# Mutational analysis of a minibinder against a *Cronobacter sakazakii* N-acetyltransferase domain

An arginine stands out at the binding site of this N-acetyltransferase domain-containing protein from *Cronobacter sakazakii*, because a whole stretch of the binder's backbone hydrogen-bonds to it. All structures and binding effects described here are computed predictions, and none is measured experimentally.

Target sequence: MATDGVQPDDLHRRLCERGYSAVVVNANDAPVGFINGDYIDGALHILGVAVKRDCQGMGLGKRLMADAIRHAREKQLTALTLTTFRNVPWNQPFYARLGFSVISEADMPDALARLLDEEAAHGFARDSRCAMRLSL

Starting 76-residue minibinder: MSYESEPDENGFRIYSSGELVYELIEELFKILVKIVKKYKIKTIEELLKYFKKIPFDIHSDIYLLLRVLKYIKKNQ

Modelled complex:
Amino acid sequence: MATDGVQPDDLHRRLCERGYSAVVVNANDAPVGFINGDYIDGALHILGVAVKRDCQGMGLGKRLMADAIRHAREKQLTALTLTTFRNVPWNQPFYARLGFSVISEADMPDALARLLDEEAAHGFARDSRCAMRLSL
Amino acid sequence: MSYESEPDENGFRIYSSGELVYELIEELFKILVKIVKKYKIKTIEELLKYFKKIPFDIHSDIYLLLRVLKYIKKNQ
Repeated sequence: MATDGVQPDDLHRRLCERGYSAVVVNANDAPVGFINGDYIDGALHILGVAVKRDCQGMGLGKRLMADAIRHAREKQLTALTLTTFRNVPWNQPFYARLGFSVISEADMPDALARLLDEEAAHGFARDSRCAMRLSL
Repeated sequence: MSYESEPDENGFRIYSSGELVYELIEELFKILVKIVKKYKIKTIEELLKYFKKIPFDIHSDIYLLLRVLKYIKKNQ
């Protein structure tokens, strides 16, 4: 799961070819939000979730995550996982409402520990991040 | 990937598209870079204070933030 020296923008391009990517569009087919992820040790690891603010309050983040869950079940994966900032107070409540819970250090899978270490090597201090899981 | 949802009551649909996801991420990257330039942001922690000012609710995107961090470091 290491970055293998690939730059972050090149890594995203590679994910478009082999990962999970879904968009929500409005009635005029204009994109207003997205979710993407990669497959890690039997889980769908969510890398990004964003929705345009003028579409807020319409449940689109929840719908994007529901699509990720549908996809993960279709691929017979056992969980969704993600990493997020501890100190951004709206992220954990957003994911908790969707059924995610924080993974303790005692329960941290090796693959996620390696991801957090890679984030730290790039400048995102380990103690500023946490990992979360939604078991399927 | 060919999956596509039915439209909801407001016409929103979800489908697989790496290309459209990439386009949205590029839009976000440009917005974040403009903020970094305008406010001379030096750290990711400073940038996070501006997330409420952009026209997206961003819940996770580590690769987008890594690209922005690389930009910040090059401008120091």

That arginine is target R53. Nearby, the binder's second strand pairs with target L47, V49 and V51, while its first strand pairs with target V23 and V25. Its first helix lies against target F34, and its second and third helices meet target F85 and F124. Each mutant is made from the running best, initially the starting design, and compared with it. Mutations always refer to the binder.

## S16N+Y63V+K73Q

S16N+Y63V+K73Q is predicted to be neutral and is not retained. In the binder's first strand, N16 gains hydrogen bonds to target D67 and R70. In its third helix, V63 trades the tyrosine's packing against target L11, L15 and L47 for H12, and Q73 loses a glancing contact with target H122. Gains and losses may offset one another.

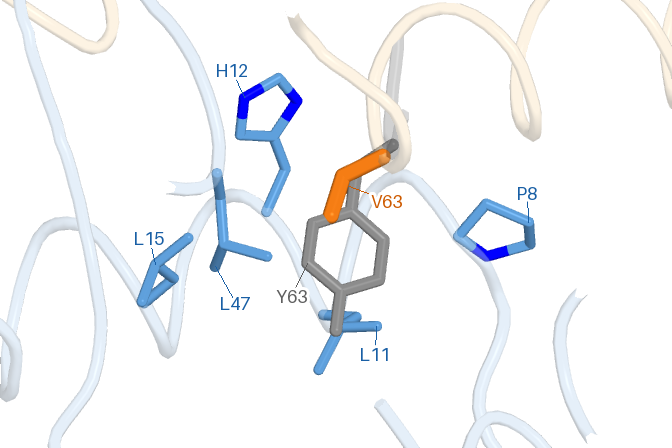
Y63V near target L11, H12, L15 and L47, with the old side chain gray, the new one orange and target residues blue. Throughout, dashed lines are the polar contacts of just the one model drawn; the description keeps to bonds found in a majority of the models.

## I25Y+H59V+I62E

The prediction for I25Y+H59V+I62E is neutral, leaving the running best unchanged. Binder Y25, in the first helix, extends its reach to target C16 and N36. In the second strand, V59 keeps the histidine's packing. At the start of the third helix, E62 hydrogen-bonds to target H45 and T83, but loses target F124 and brings a like charge near target E119, which may cancel any benefit.

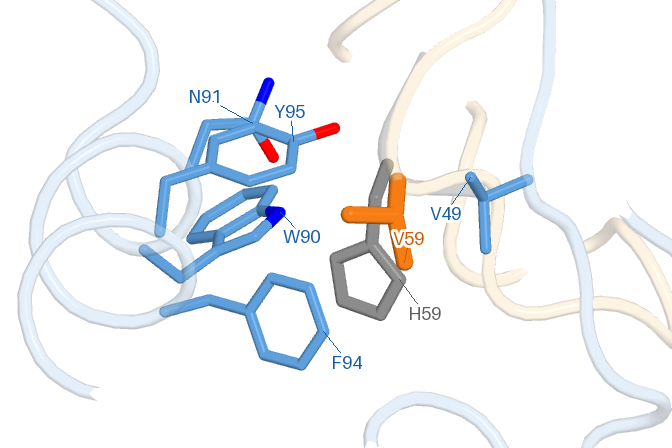
H59V among target V49, W90, N91, F94 and Y95.

## F51N

F51N, in the second helix, is predicted to make little difference and is set aside. The hydrogen bond to target R53 uses the binder's backbone and survives the change, while the asparagine rests against target W90. An aromatic ring appears unnecessary here.

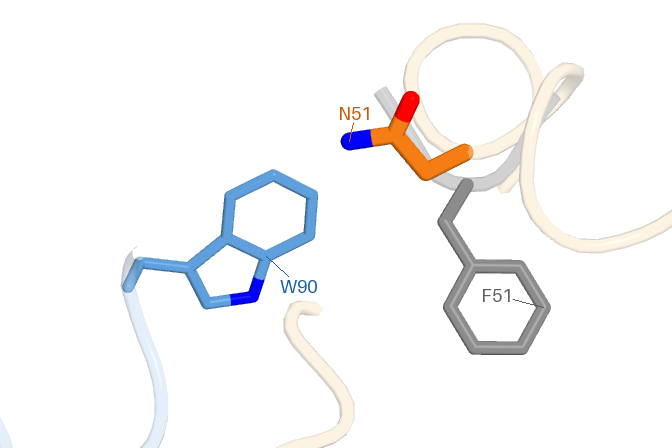
F51N beside target W90.

## L20P

With L20P, the predicted effect is neutral, and leucine stays. Proline keeps the contact with target V23 and adds P31, although neighbouring binder V21 loses target S21 and A22. The position lies early in the first helix, where proline is generally easiest to accommodate.

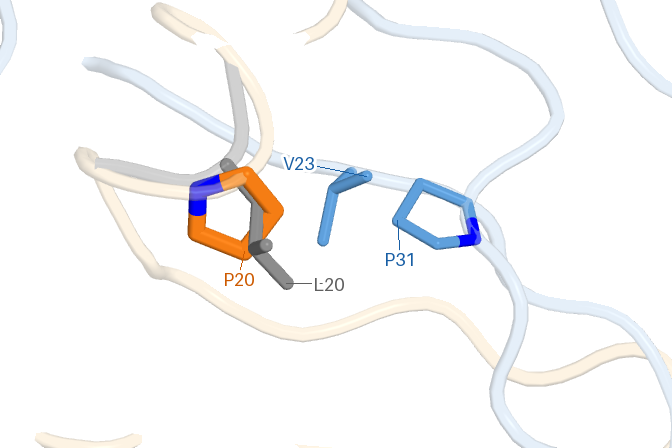
L20P with target V23 and P31.

## R67K

R67K is predicted to be neutral and is not adopted. The third-helix arginine lies against target P8 and D9, whereas lysine keeps the positive charge but only grazes target D9 and H12. The arginine's packing therefore seems to contribute little.

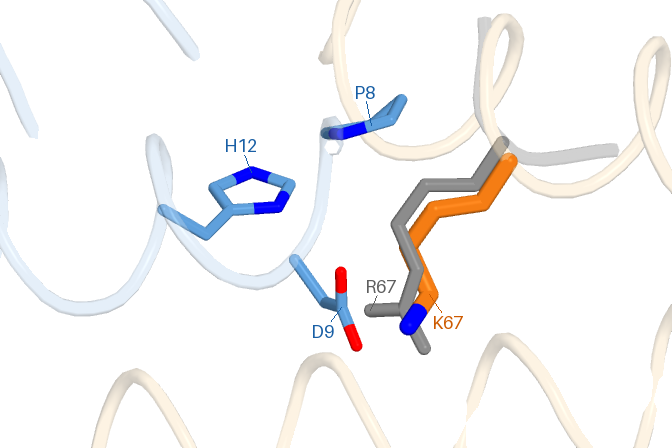
R67K near target P8, D9 and H12.

## H59F

For H59F the prediction is again neutral, so histidine remains. Phenylalanine preserves strand pairing with target V49 and packing against V49 and F94, though not against Y95. As with valine earlier, the result suggests that this hydrophobic patch has no particular need for an imidazole.

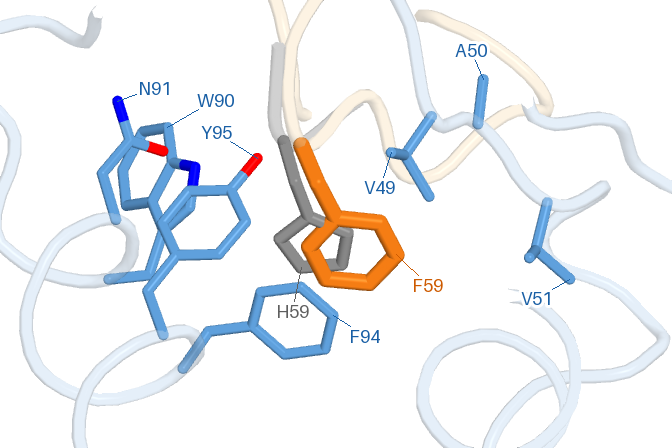
H59F surrounded by target V49, N91, F94 and Y95.

## I14L+V21R+L66V

I14L+V21R+L66V is predicted to be deleterious and is discarded. Binder L14, in the first strand, loses target V24, while V66 in the third helix keeps target H122 and F124. In the first helix, R21 leaves target A22 and reaches C16 and the H12 backbone, and binder S17 no longer pairs with target S21. A long, charged side chain may fit poorly where valine sat, but no mutation is tested alone.

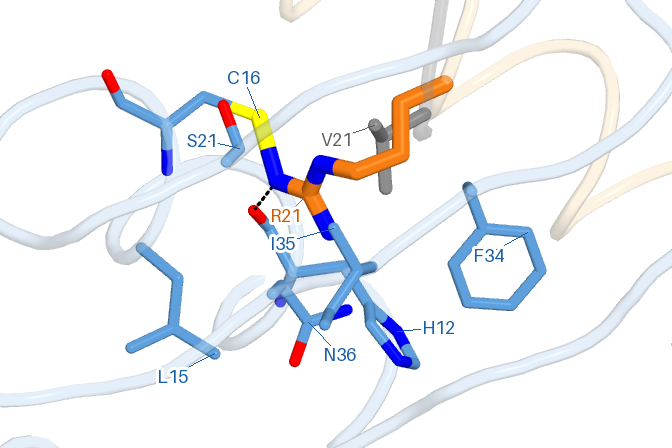
V21R with target H12, C16, S21, F34 and N36.

## D61I

D61I, in the second strand, has a neutral predicted effect and is not kept. Aspartate pairs with the backbone of target L47 and rests on G48, whereas isoleucine merely brushes both. Binder S60 takes over the contact with target G48, perhaps compensating.

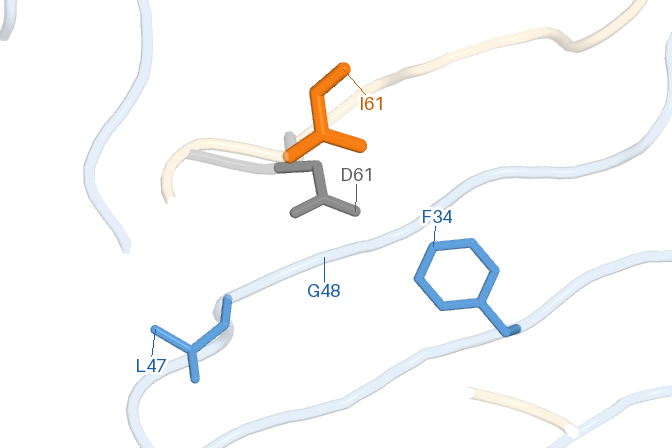
D61I near target F34, L47 and G48.

## E6Q+I14Y+I58V

The mutant E6Q+I14Y+I58V is predicted to be neutral, and the starting design stands. Binder Y14 retains target V24, R63 and L64 but loses D67. Binder Q6 has no stable contact, and its loop loosens its hold on target R63. In the second strand, V58 touches the target as lightly as isoleucine does. The contacts do not explain why these losses cost so little.

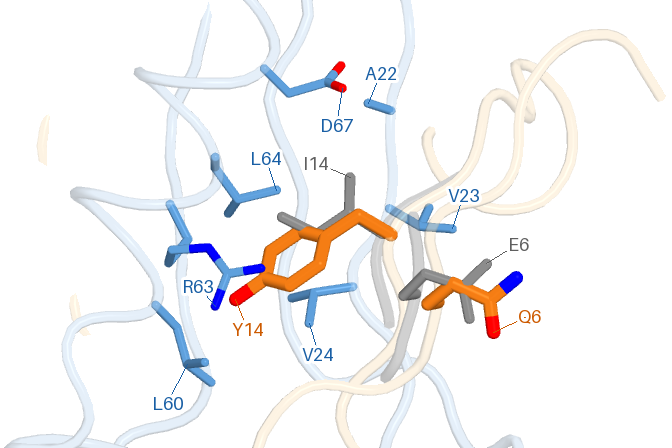
I14Y and E6Q with target V24, R63, L64 and D67.

## Y3S

Y3S is predicted to leave binding about the same and is not carried forward. Serine gives up the tyrosine's packing against target D67 and R70, suggesting that this contact from the binder's N-terminal loop is dispensable.

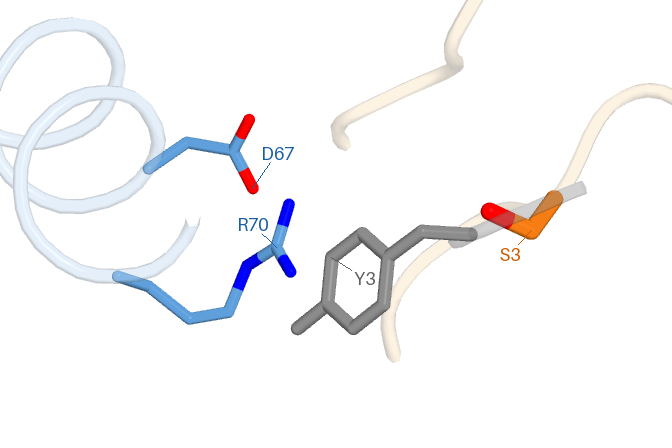
Y3S beside target D67 and R70.

## I62Y

I62Y is predicted to be beneficial and becomes the running best. At the start of the third helix, tyrosine keeps the packing against target E119 and F124 and adds a hydrogen bond to H122, although backbone pairing with target L47 is lost. Binder F51 and I58 also engage target W90. The gain belongs to this single mutation, plausibly because an aromatic ring suits the neighbouring histidine and phenylalanine better than a branched aliphatic side chain does.

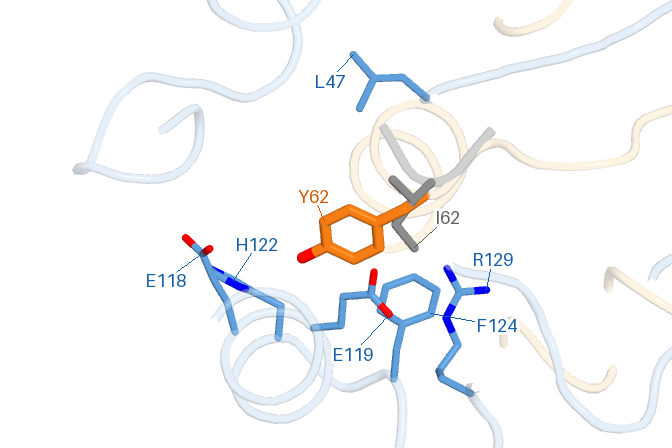
I62Y among target L47, E119, H122 and F124.

## Y63L

On the new running best, Y63L is predicted to be neutral, and tyrosine stays. Leucine holds target H12 but loses L11, L15 and L47. Together with the earlier valine, this suggests that the ring's broad packing adds little.

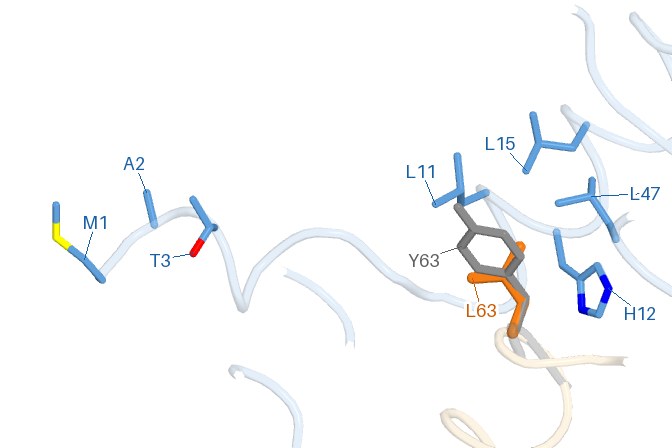
Y63L near target L11, H12, L15 and L47.

## Y15R+F56W+S60D

The combination Y15R+F56W+S60D is predicted to be beneficial, and all three mutations join I62Y in the running best. In the first strand, R15 keeps its backbone pairing with target V23 but exchanges packing on that residue for a salt bridge with target D29. In the second strand, the larger ring of W56 adds target V32, F34 and V51 to the existing contacts with A50 and K52.

Binder D60 gives up the serine's hydrogen bonds to target V49, T83 and Y95 for a hydrogen bond to T84 and a salt bridge with R129. Complementary charges and fuller hydrophobic packing are both plausible causes, but their contributions cannot be separated.

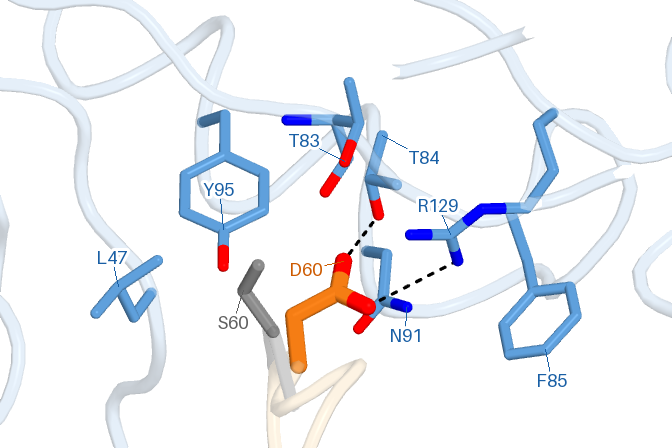
S60D with target T83, T84, Y95 and R129.

## Y62F

Y62F gives a neutral prediction, so tyrosine is retained. Phenylalanine cannot hydrogen-bond to target H122, but it still lies against E119 and F124 and restores backbone pairing with target L47. The earlier gain at this position therefore probably owes more to the ring than to the hydroxyl.

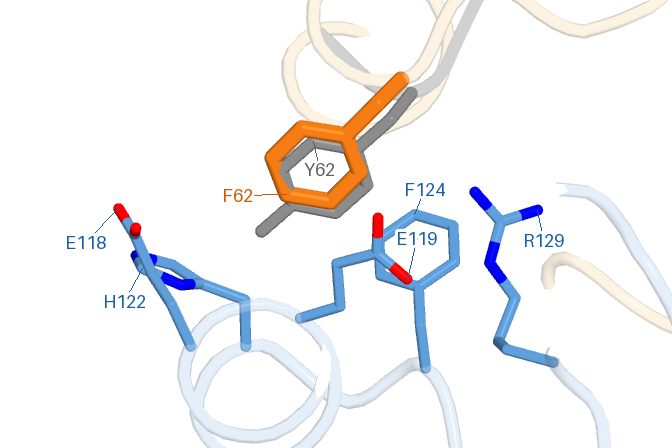
Y62F beside target E119, H122 and F124.

## R13L+Y22W+I58A

R13L+Y22W+I58A is predicted to be neutral and is set aside. Binder L13 loses the salt bridge to target D29 but keeps strand pairing with V25, and binder R15 may suffice to balance that charge. In the first helix, W22 trades target C16 for D9, while A58 in the second strand remains only lightly in contact.

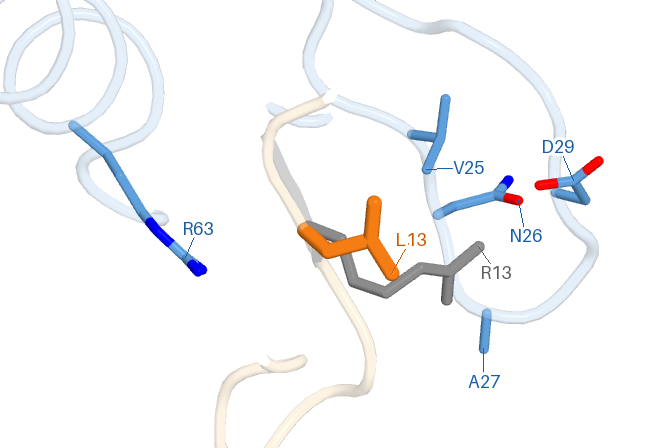
R13L near target V25, N26, A27 and D29.

## L48M

Little change is predicted for L48M, and leucine remains. From the second helix, the flexible methionine keeps target F85 and also reaches V88. Either hydrophobic side chain seems adequate for this patch.

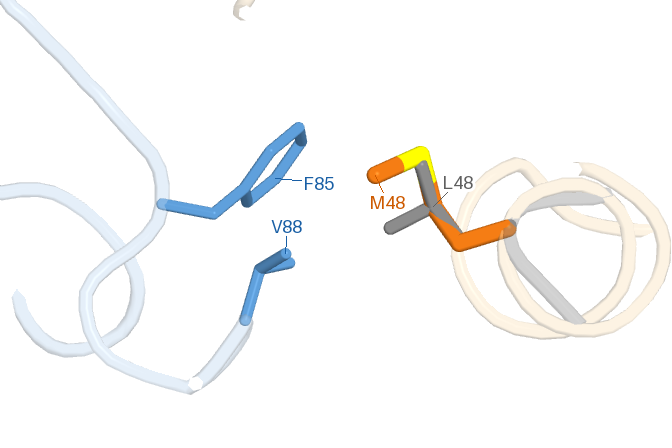
L48M with target F85 and V88.

## E26W+I44D+I58K

The predicted effect of E26W+I44D+I58K is deleterious, and the mutant is dropped. In the first helix, W26 gains a contact with target D9. In the second, D44 still meets target F124, but with a carboxylate in place of a hydrocarbon, and binder L66 loses that same partner. Binder K58 now presses against target V49 and F94. Placing charges on nonpolar surfaces is a likely cost, though no single mutation can be blamed.

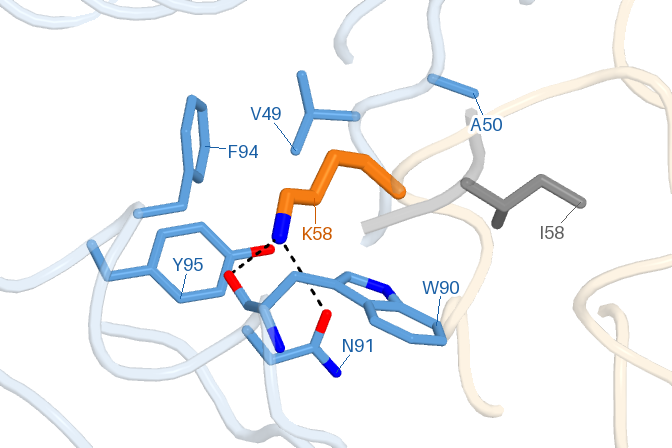
I58K among target V49, W90, N91 and F94.

## N10A+G11N+F51P

N10A+G11N+F51P is predicted to be deleterious, so the running best stands. In the N-terminal loop, A10 loses target M58 and N11 gains backbone pairing with target A27, while binder S5 and E6 lose their hydrogen bonds to target R63. Binder P51 preserves the contacts with target R53 and W90. Proline may strain the second helix, or replacing glycine may distort the loop, but this mutant cannot distinguish the two.

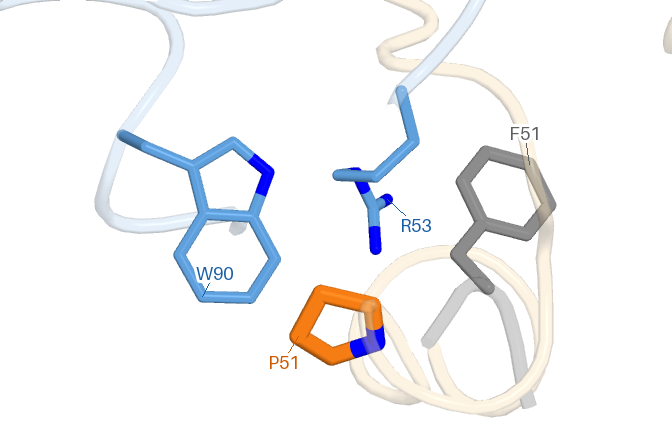
F51P beside target R53 and W90.

## The final design and what the target favors

The best design overall carries Y15R+F56W+S60D+I62Y. It is predicted to bind better than the starting design, and its interface is modelled with confidence.

Final sequence: MSYESEPDENGFRIRSSGELVYELIEELFKILVKIVKKYKIKTIEELLKYFKKIPWDIHDDYYLLLRVLKYIKKNQ

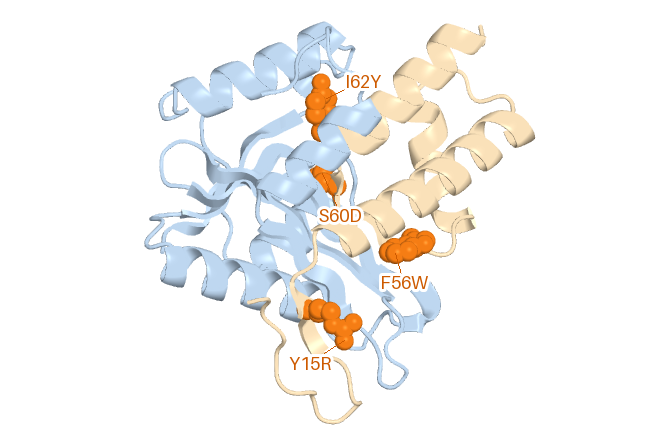
The whole final complex, with the target pale blue, the binder pale orange and side chains that differ from the start as orange spheres.

The predictions favor a binder whose strands pair with target V23 and V25 and with V49 and V51, and whose backbone gathers around target R53. Hydrophobic side chains support this framework: binder F12 and I14 near target V24, binder V21, L24 and I25 on target F34, and binder I44, L65, L66 and L69 on target F124. Several of these are never varied, so their importance is inferred from contacts alone.

The clearest preference is for an aromatic ring at binder position 62, against target E119 and F124. Also favored, as a set, are arginine at binder position 15 opposite target D29, tryptophan at 56 over target V32 and F34, and aspartate at 60 facing target R129. Binder positions 3, 20, 48, 59, 61, 63 and 67 tolerate the replacements tried.

The cautions are less certain because they come from combined mutations. The predictions lean against proline at binder position 51, against remodelling the loop at 10 and 11, and against charged side chains at 21, 44 and 58, where the favored designs keep nonpolar residues.